A minibinder for methionyl-tRNA formyltransferase

Our starting design is a 66-residue minibinder with three helices. It rests mainly through the first two against methionyl-tRNA formyltransferase from an unclassified Candidatus Dadabacteria organism. Every structure and effect we discuss comes from computation, and none has been checked in the laboratory.

Target sequence: MRILFAGTPEFAVPSLEVLCDSSHEVIGLLSKPDRPRGRSRKPVWPETKKIAAERGVPVFQPQDLKTPEFEETLKALSPDLIAVVAYGKMLPTAMLDAPPFGCVNVHASLLPSYRGAAPINWAIAKGEKKTGVTIMQIDEEMDTGDILVQKKVQIGDEETAEELSKRLSLEGAQLLLQTIDSIAKDEISPVKQDPAAATYAPLISRKDGRVNWSRNAEEIKNLVRAMTPWPCAHTTLGGKNLKILRALSGPGEGRPGEIVSLRGESLDVATGNGILQILSLQIEGGRKMDAPEFKRGKKDLREGQFMGTSGSSLYPD

Starting design: MFLSFEDYRELEDAFDEAYERFGGVDEDDLWDLFDEHLREYVESGGDFDPEEFQDELYEFIEEKLR

Predicted starting complex, target first:
């Protein structure tokens, strides 16, 4: 099958590689333009573009998908199918209709659950034990197209959104190839999504990382996992922003936000129920540290200090 | 709009630069402005462009602080 692959970031790389190694022909990569990066503002290639260059795949980086120029390019390419993985641009109707086998997408949830921009983060934040990848047909509405194939994946108890995303990119790549093989054999049975079963995973905002110490320790641990690498779970200590990068939950008592122990390998903070055992953190102006290193370096740190603020409370909580 | 890991890292860089640029603003207030702009930017239905987002963010913050 002649495939136009649309994808930009590292998440898309396993899918591009799998298709390049297959019996299918990747006739082009569609990726976002090179982006200026760092203080030098030197353009940086999309990760998929690096792979395409190594593999001899033609690269297309249009600013606008709706120009006559791009429409002529798409017509000349004449793909059988367009595979979309984290491309970062909405596909116009002309593009959706161009390939005879349509456009397919890799979505990092078990659709219709967690439609939207941040399915991995919200599945972890909500405390899900399972998630998955869905290969779906692309239609004009976000994440509403027919389901072609799904695969369930377990979420590790301490797994972060970054770690889970990496695993789902690999699982999605294998499932995408399997699905395209089935399309080529006319062995696919699309299933309409039930709109009544839909749930949503909206774009993560910076506020979504703010720790509410009145929640229980397990919920706060899930927030830490869900918000890595951005915006991270965050709170305040001594008027400075504090990112919590890794934590465990455990038994114990104290006032929400209270540092209850400086002993051992963690920085222990009481919650609404149980203890958040902080293992890795970063204070404003500092580098990432493990908890023992942070405790050694912060000489004014005391048991009974509070993290965060809680609105009307006399103490941060 | 689907945001990649790289997009999220660009968002972190954008906030850090805004915090340096608007260092007289309360950090919580700056986060609220950042989140409001990000939400509006995504809801506009356009493609995510980190440079465009950042430039518009600075204008948004300046306007809200006047």
């Amino acid at each position: 099958m002649r495939i136009l692959f649309a994808g930009t970031p590292e998440f898309a790389v396993p899918s591009l590689e799998v298709l390049c190694d297959s019996s299918h022909e990747v006739i082009g990569l569609l990726s976002k333009p090179d982006r200026p990066r760092g203080r030098s503002r030197k353009p940086v290639w999309p990760e998929t573009k690096k792979i395409a260059a190594e593999r001899g795949v033609p690269v297309f980086q249009p600013q606008d998908l709706k120009t006559p120029e791009f429409e002529e390019t798409l017509k000349a390419l004449s793909p059988d199918l367009i595979a979309v993985v984290a491309y970062g641009k909405m596909l116009p109707t002309a593009m959706l209709d161009a390939p005879p086998f349509g456009c397919v997408n890799v979505h990092a949830s078990l659709l219709p659950s967690y439609r939207g921009a941040a399915p991995i983060n919200w599945a972890i934040a909500k405390g899900e034990k399972k998630t998955g990848v869905t290969i779906m047909q692309i239609d004009e509405e976000m994440d509403t197209g027919d389901i072609l194939v799904q695969k369930k994946v377990q979420i590790g108890d301490e797994e972060t959104a970054e770690e889970l995303s990496k695993r789902l990119s690999l699982e999605g790549a294998q499932l995408l190839l399997q699905t395209i093989d089935s399309i080529a054999k006319d062995e696919i049975s699309p299933v309409k999504q039930d709109p009544a079963a839909a749930t949503y995973a909206p774009l993560i905002s910076r506020k979504d990382g703010r720790v509410n110490w009145s929640r229980n320790a397990e919920e706060i641990k899930n927030l830490v996992r869900a918000m890595t690498p951005w915006p991270c779970a965050h709170t305040t200590l001594g008027g400075k922003n504090l990112k919590i990068l890794r934590a465990l939950s455990g038994p114990g008592e104290g006032r929400p936000g209270e540092i209850v122990s400086l002993r051992g390998e963690s920085l222990d903070v009481a919650t609404g129920n149980g203890i958040l055992q902080i293992l890795s953190l970063q204070i404003e102006g500092g580098r990432k540290m493990d908890a023992p290193e942070f405790k050694r370096g912060k000489k004014d740190l005391r048991e009974g200090q509070f993290m965060g603020t809680s609105g009307s409370s006399l103490y941060p909580d | 709009m689907f945001l990649s890991f790289e997009d999220y890292r660009e968002l972190e860089d954008a906030f850090d630069e805004a915090y340096e640029r608007f260092g007289g603003v309360d950090e919580d207030d700056l986060w609220d402005l950042f989140d409001e702009h990000l939400r509006e930017y995504v809801e506009s239905g356009g493609d995510f462009d980190p440079e465009e987002f950042q430039d518009e963010l600075y204008e948004f913050i300046e306007e809200k602080l006047r």

On the binder's first helix, Phe5 lies beside target Pro229, while Tyr8, Leu11 and Glu12 gather around target Trp230. The second helix follows the target from Leu203 to Arg210. The next loop and the start of the third helix reach target Lys32, Arg35, Arg41 and Lys89. Every replacement is made in the binder, and each candidate is compared with the best design so far.

1. We begin with S4T, L38I and D47E. Binder Ser4 rests on target Pro9, and Leu38 on target Leu203. Asp47, in a loop, forms a salt bridge with target Lys89 and a hydrogen bond to the backbone of target Met90. The result is a predicted loss. The candidate has no reliable placement on the target, so contacts cannot tell us which of these conservative replacements matters.

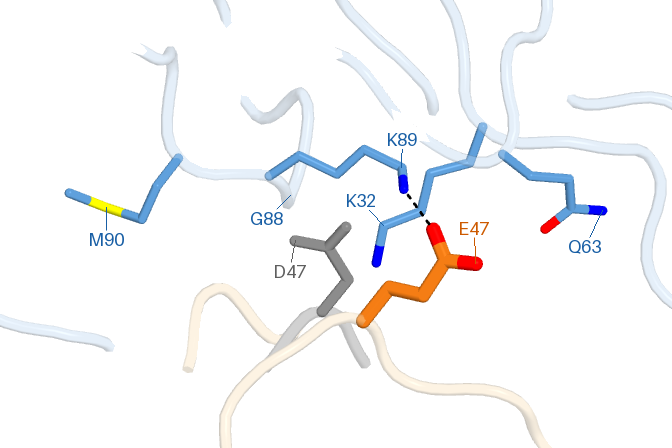
D47E near target Lys89 and Met90, with the old side chain gray, the new one orange and target residues blue. These views use one predicted model apiece and draw its polar contacts as dashes; the text follows the consensus of the predictions, so the two can differ.

2. Next come F2S, F5E and E10Y. Binder Phe2 touches target Ala86, Phe5 sits against target Ala161, Glu162, Ser165 and Pro229, and binder Glu10 grazes target Arg37. The calculation disfavors this candidate and leaves its position uncertain. Trading a ring for a negative charge beside target Glu162 could be costly, although the other replacements may contribute.

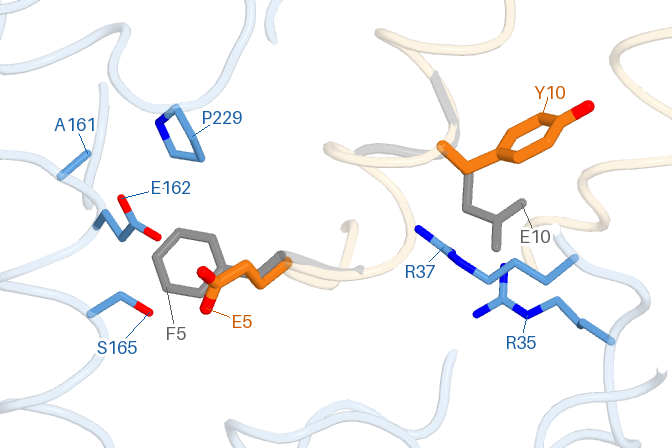
F5E and E10Y, overlaid on the earlier pose, with target Arg37, Glu162 and Pro229.

3. F5Q, L11I and Y19R all fall on the first helix. Binder Phe5 occupies the patch by target Pro229, Leu11 leans on target Trp230, and Tyr19 hydrogen bonds to target Glu284. The predicted effect is negative. No dependable complex emerges, perhaps because packing is disturbed at several points along one helix.

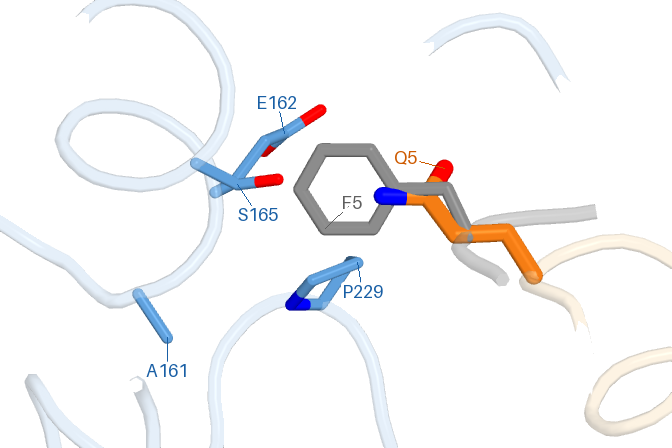
F5Q among target Ala161, Glu162, Ser165 and Pro229.

4. Now consider E6L with E10N. Binder Glu6 touches target Pro9 and hydrogen bonds to the backbone of the target's Glu10, close to that residue's like charge. The binder's own Glu10 brushes target Arg37. This pair is disfavored, and its new contacts cannot be trusted. Both replacements remove negative charge near an arginine-rich stretch of the target, which might outweigh any relief from repulsion.

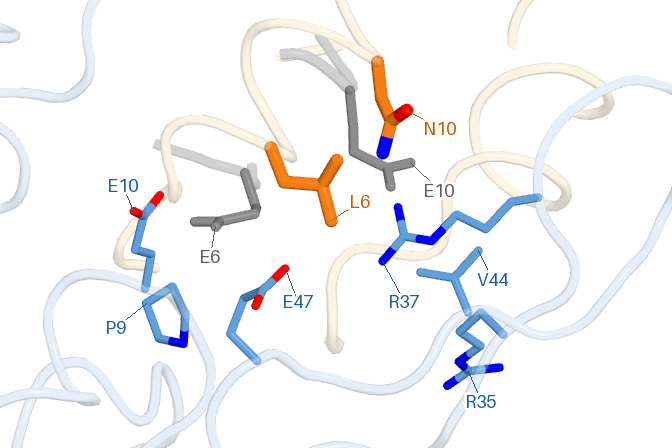
E6L and E10N with target Pro9, Glu10, Arg35 and Arg37.

5. This candidate carries L11D, Y19Q and W31Y. Binder Leu11 meets target Trp230, Tyr19 meets target Glu284, and Trp31, on the second helix, lies against target Arg206 and His234. We get a predicted loss, with no well-defined binding position. Plausibly a charged aspartate is a poor partner for a tryptophan ring, but the two smaller side chains could also cost packing.

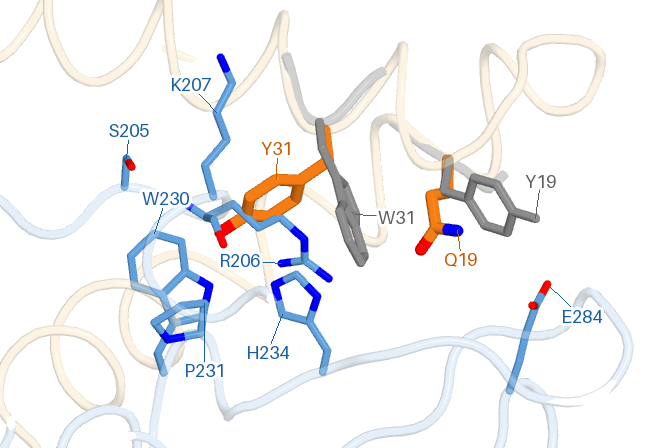
W31Y and Y19Q, overlaid on the earlier pose, with target Arg206, His234 and Glu284.

6. V42F changes a second-helix valine that touches target Leu203. The predicted effect is neutral, so we keep the starting design. The new ring rests on that same leucine, and binder Phe2 picks up a contact with target Phe11. The position seems to accept either hydrophobic side chain without rewarding extra bulk.

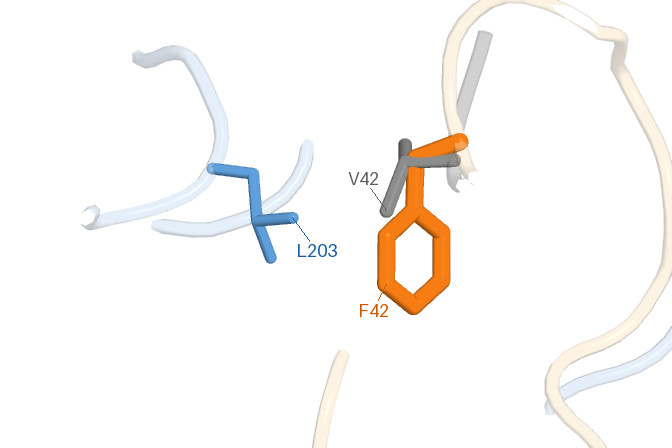
V42F beside target Leu203.

7. F5I and E6V alter neighbors on the first helix, where Phe5 contacts the patch around target Pro229 and Glu6 contacts target Pro9 and Glu10. The candidate is disfavored by the calculation, which cannot place it securely. Isoleucine and valine both branch close to the backbone and tend to suit helices less well. Losing the ring or the charge is also a possible cause.

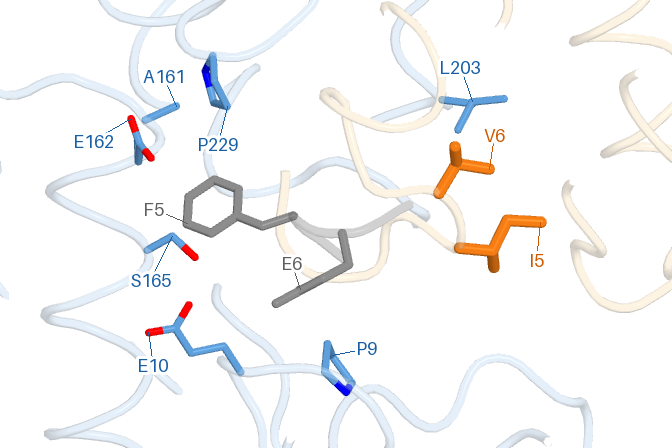
F5I and E6V, overlaid on the earlier pose, with target Pro9, Glu10, Glu162 and Pro229.

8. Take F15A, G46D and Q54E together. Binder Phe15, on the first helix, presses against target Arg206, while Gly46 in a loop and Gln54 on the third helix make no lasting contact. The predicted gain is large, and this becomes the best design so far. Ala15 only skims target Arg206 and Trp230, and neither new acid finds a steady partner. Elsewhere, binder Asp16 gains a salt bridge with target Lys243, and binder Glu6 settles against target Arg37. Removing the bulky ring may let the helix seat better, and added negative charge may suit this basic surface from a distance. We cannot separate those contributions.

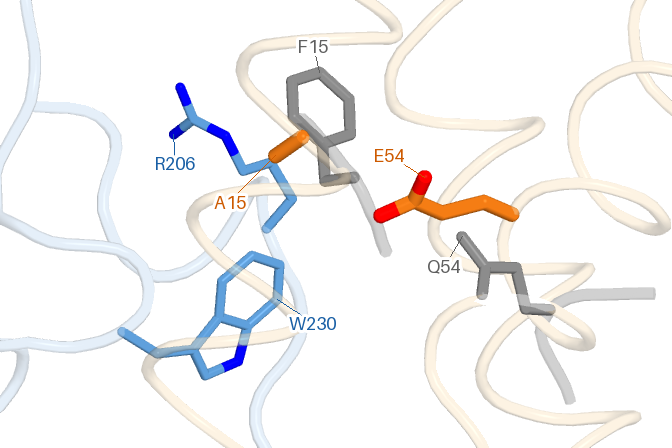
F15A and Q54E, with target Arg206 and Trp230.

9. With those three replacements in place, we try F34L and D35S on the second helix. Binder Phe34 lightly touches target Arg206 and Trp230. Asp35 lies against target Ser205 and Arg206 and hydrogen bonds to the backbone of target Arg206 and Lys207. The predicted effect is strongly negative, and the binder's position is unresolved. An aspartate is well suited to exposed backbone NH groups, and the shorter, neutral serine may not hold them, though F34L could share the blame.

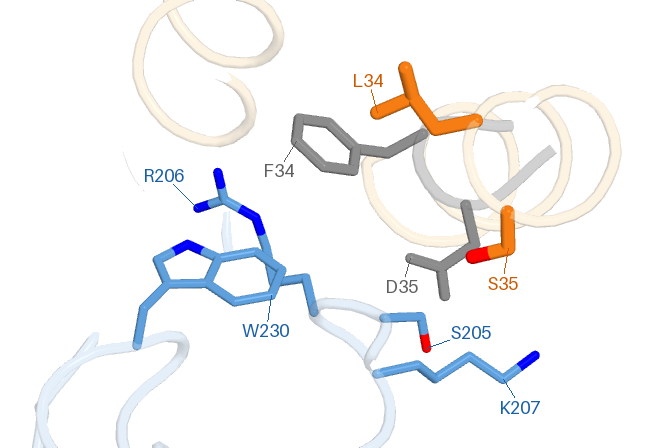
D35S and F34L with target Ser205, Arg206, Lys207 and Trp230.

10. E12Q changes a first-helix glutamate that rests on target Trp230 and Lys243 and forms a salt bridge with the lysine. The calculation favors it, and we carry it forward. Gln12 stays on the tryptophan but gives up the salt bridge. Since binder Asp16 already pairs with target Lys243, a second charge may be unnecessary, and a neutral amide is probably easier to bury against the ring.

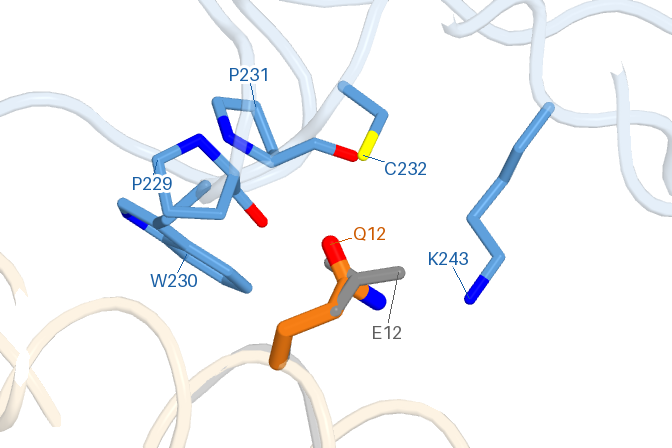
E12Q with target Trp230, Pro231 and Lys243.

11. We turn to F5L, L38I and R39K. Binder Phe5 still sits between target Glu162 and Pro229, Leu38 rests on target Leu203, and Arg39 just reaches that leucine. A large predicted loss follows, with no credible arrangement of the complex. Each replacement preserves its chemical class, which suggests that side-chain shape matters at one or more of these positions.

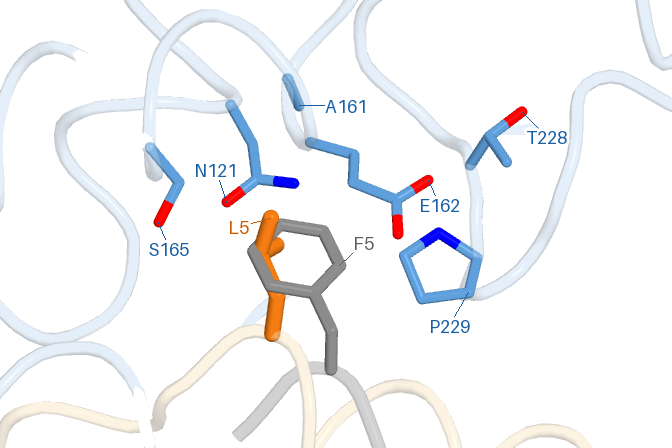
F5L among target Ala161, Glu162, Ser165 and Pro229.

12. Here the replacements are E6D and P50A. Binder Glu6 now lies against target Arg37 in a salt bridge, and Pro50, on the third helix, grazes target Arg35. The predicted effect is positive, so both join the best design so far. Asp6 only brushes target Arg37, and Ala50 has no persistent partner. These diminished contacts do not explain the gain, and neither replacement can be credited alone.

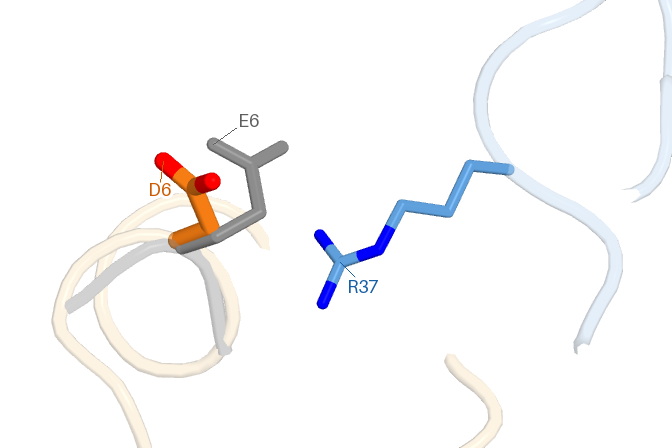
E6D beside target Arg37.

13. Consider R9M, E10Q and D32Y. Binder Arg9 forms a salt bridge with target Glu162 and touches target Pro229. Binder Glu10 skims target Arg37 and Gly38, and Asp32 pairs with target Lys207. The calculation strongly disfavors this candidate and offers no trustworthy geometry. Removing charge pairs from both main helices is a reasonable explanation, though their separate costs are unknown.

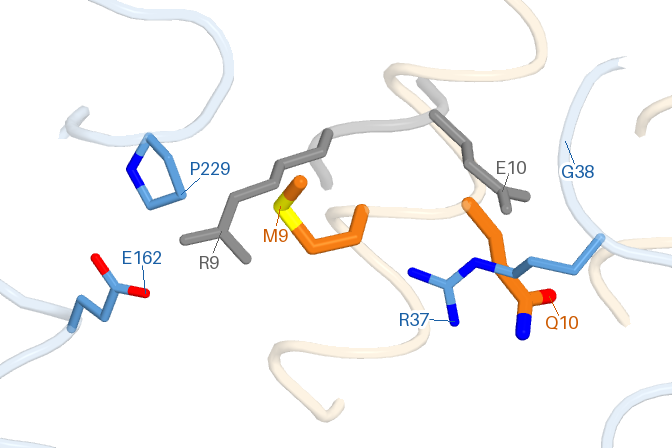
R9M and E10Q with target Arg37, Gly38, Glu162 and Pro229.

14. This candidate combines S4Q and E51Y. Binder Ser4 makes slight contact with target Pro9 and Arg37, while Glu51, on the third helix, lies along target Arg41 in a salt bridge. The predicted loss is large, and neither replacement is kept. Gln4 rests on target Pro9, and Tyr51 still touches target Arg41, but without pairing charges. The missing salt bridge is a likely cause, although the larger residue at position 4 may also interfere.

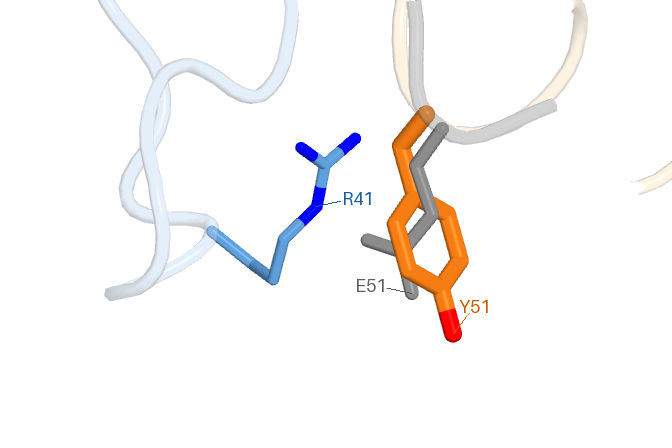
E51Y beside target Arg41.

The best design overall is candidate 12, which carries E6D, E12Q, F15A, G46D, P50A and Q54E. It shows a large predicted gain over the start, and its interface is modelled with confidence.

Final design: MFLSFDDYRELQDAADEAYERFGGVDEDDLWDLFDEHLREYVESGDDFDAEEFEDELYEFIEEKLR

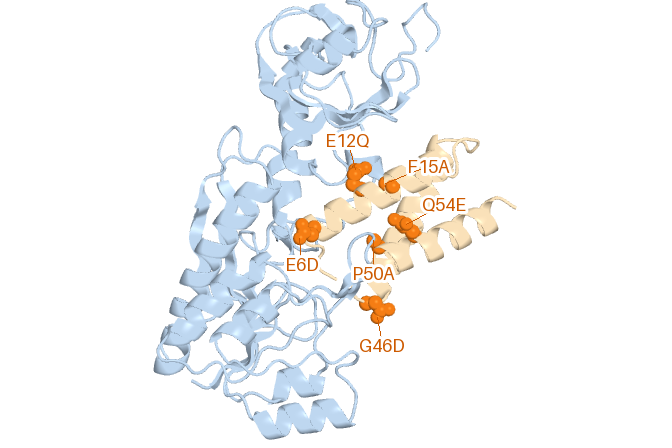
The final complex, with the target pale blue, the binder pale orange and side chains that differ from the start as orange spheres.

So what does this target want? The predictions favor hydrophobic packing surrounded by mostly acidic side chains. Binder Phe5 covers the patch by target Pro229, and every candidate that replaces it loses, though always alongside other changes. Binder Tyr8, Leu11, Gln12, Ala15 and Phe34 surround target Trp230. Position 12 prefers glutamine to glutamate, and in the final model it hydrogen bonds to the backbone of target Pro231. A small residue at position 15 belongs to the most strongly favored combination. Binder Trp31 lies on target Arg206 and Lys207, while Leu38 and a hydrophobic residue at position 42 cover target Leu203.

Around that core, the favored design holds the backbone of target Arg206 and Lys207 with Asp35. It pairs Asp7 with target Arg35 and Arg37, Asp16 with target Lys243, Asp28 with target Arg210, Asp32 with target Lys207, Asp47 with target Lys32, and Asp49 and Glu51 with target Arg41. Binder Arg9 supplies the positive partner for target Glu162.

The cautions all come from combined replacements. With that limit, the predictions argue against stripping charge from binder positions 6, 9, 10, 32, 35 and 51, and against reshaping binder Phe5, Leu11, Tyr19 or Leu38, where even a similar side chain should not be assumed to fit.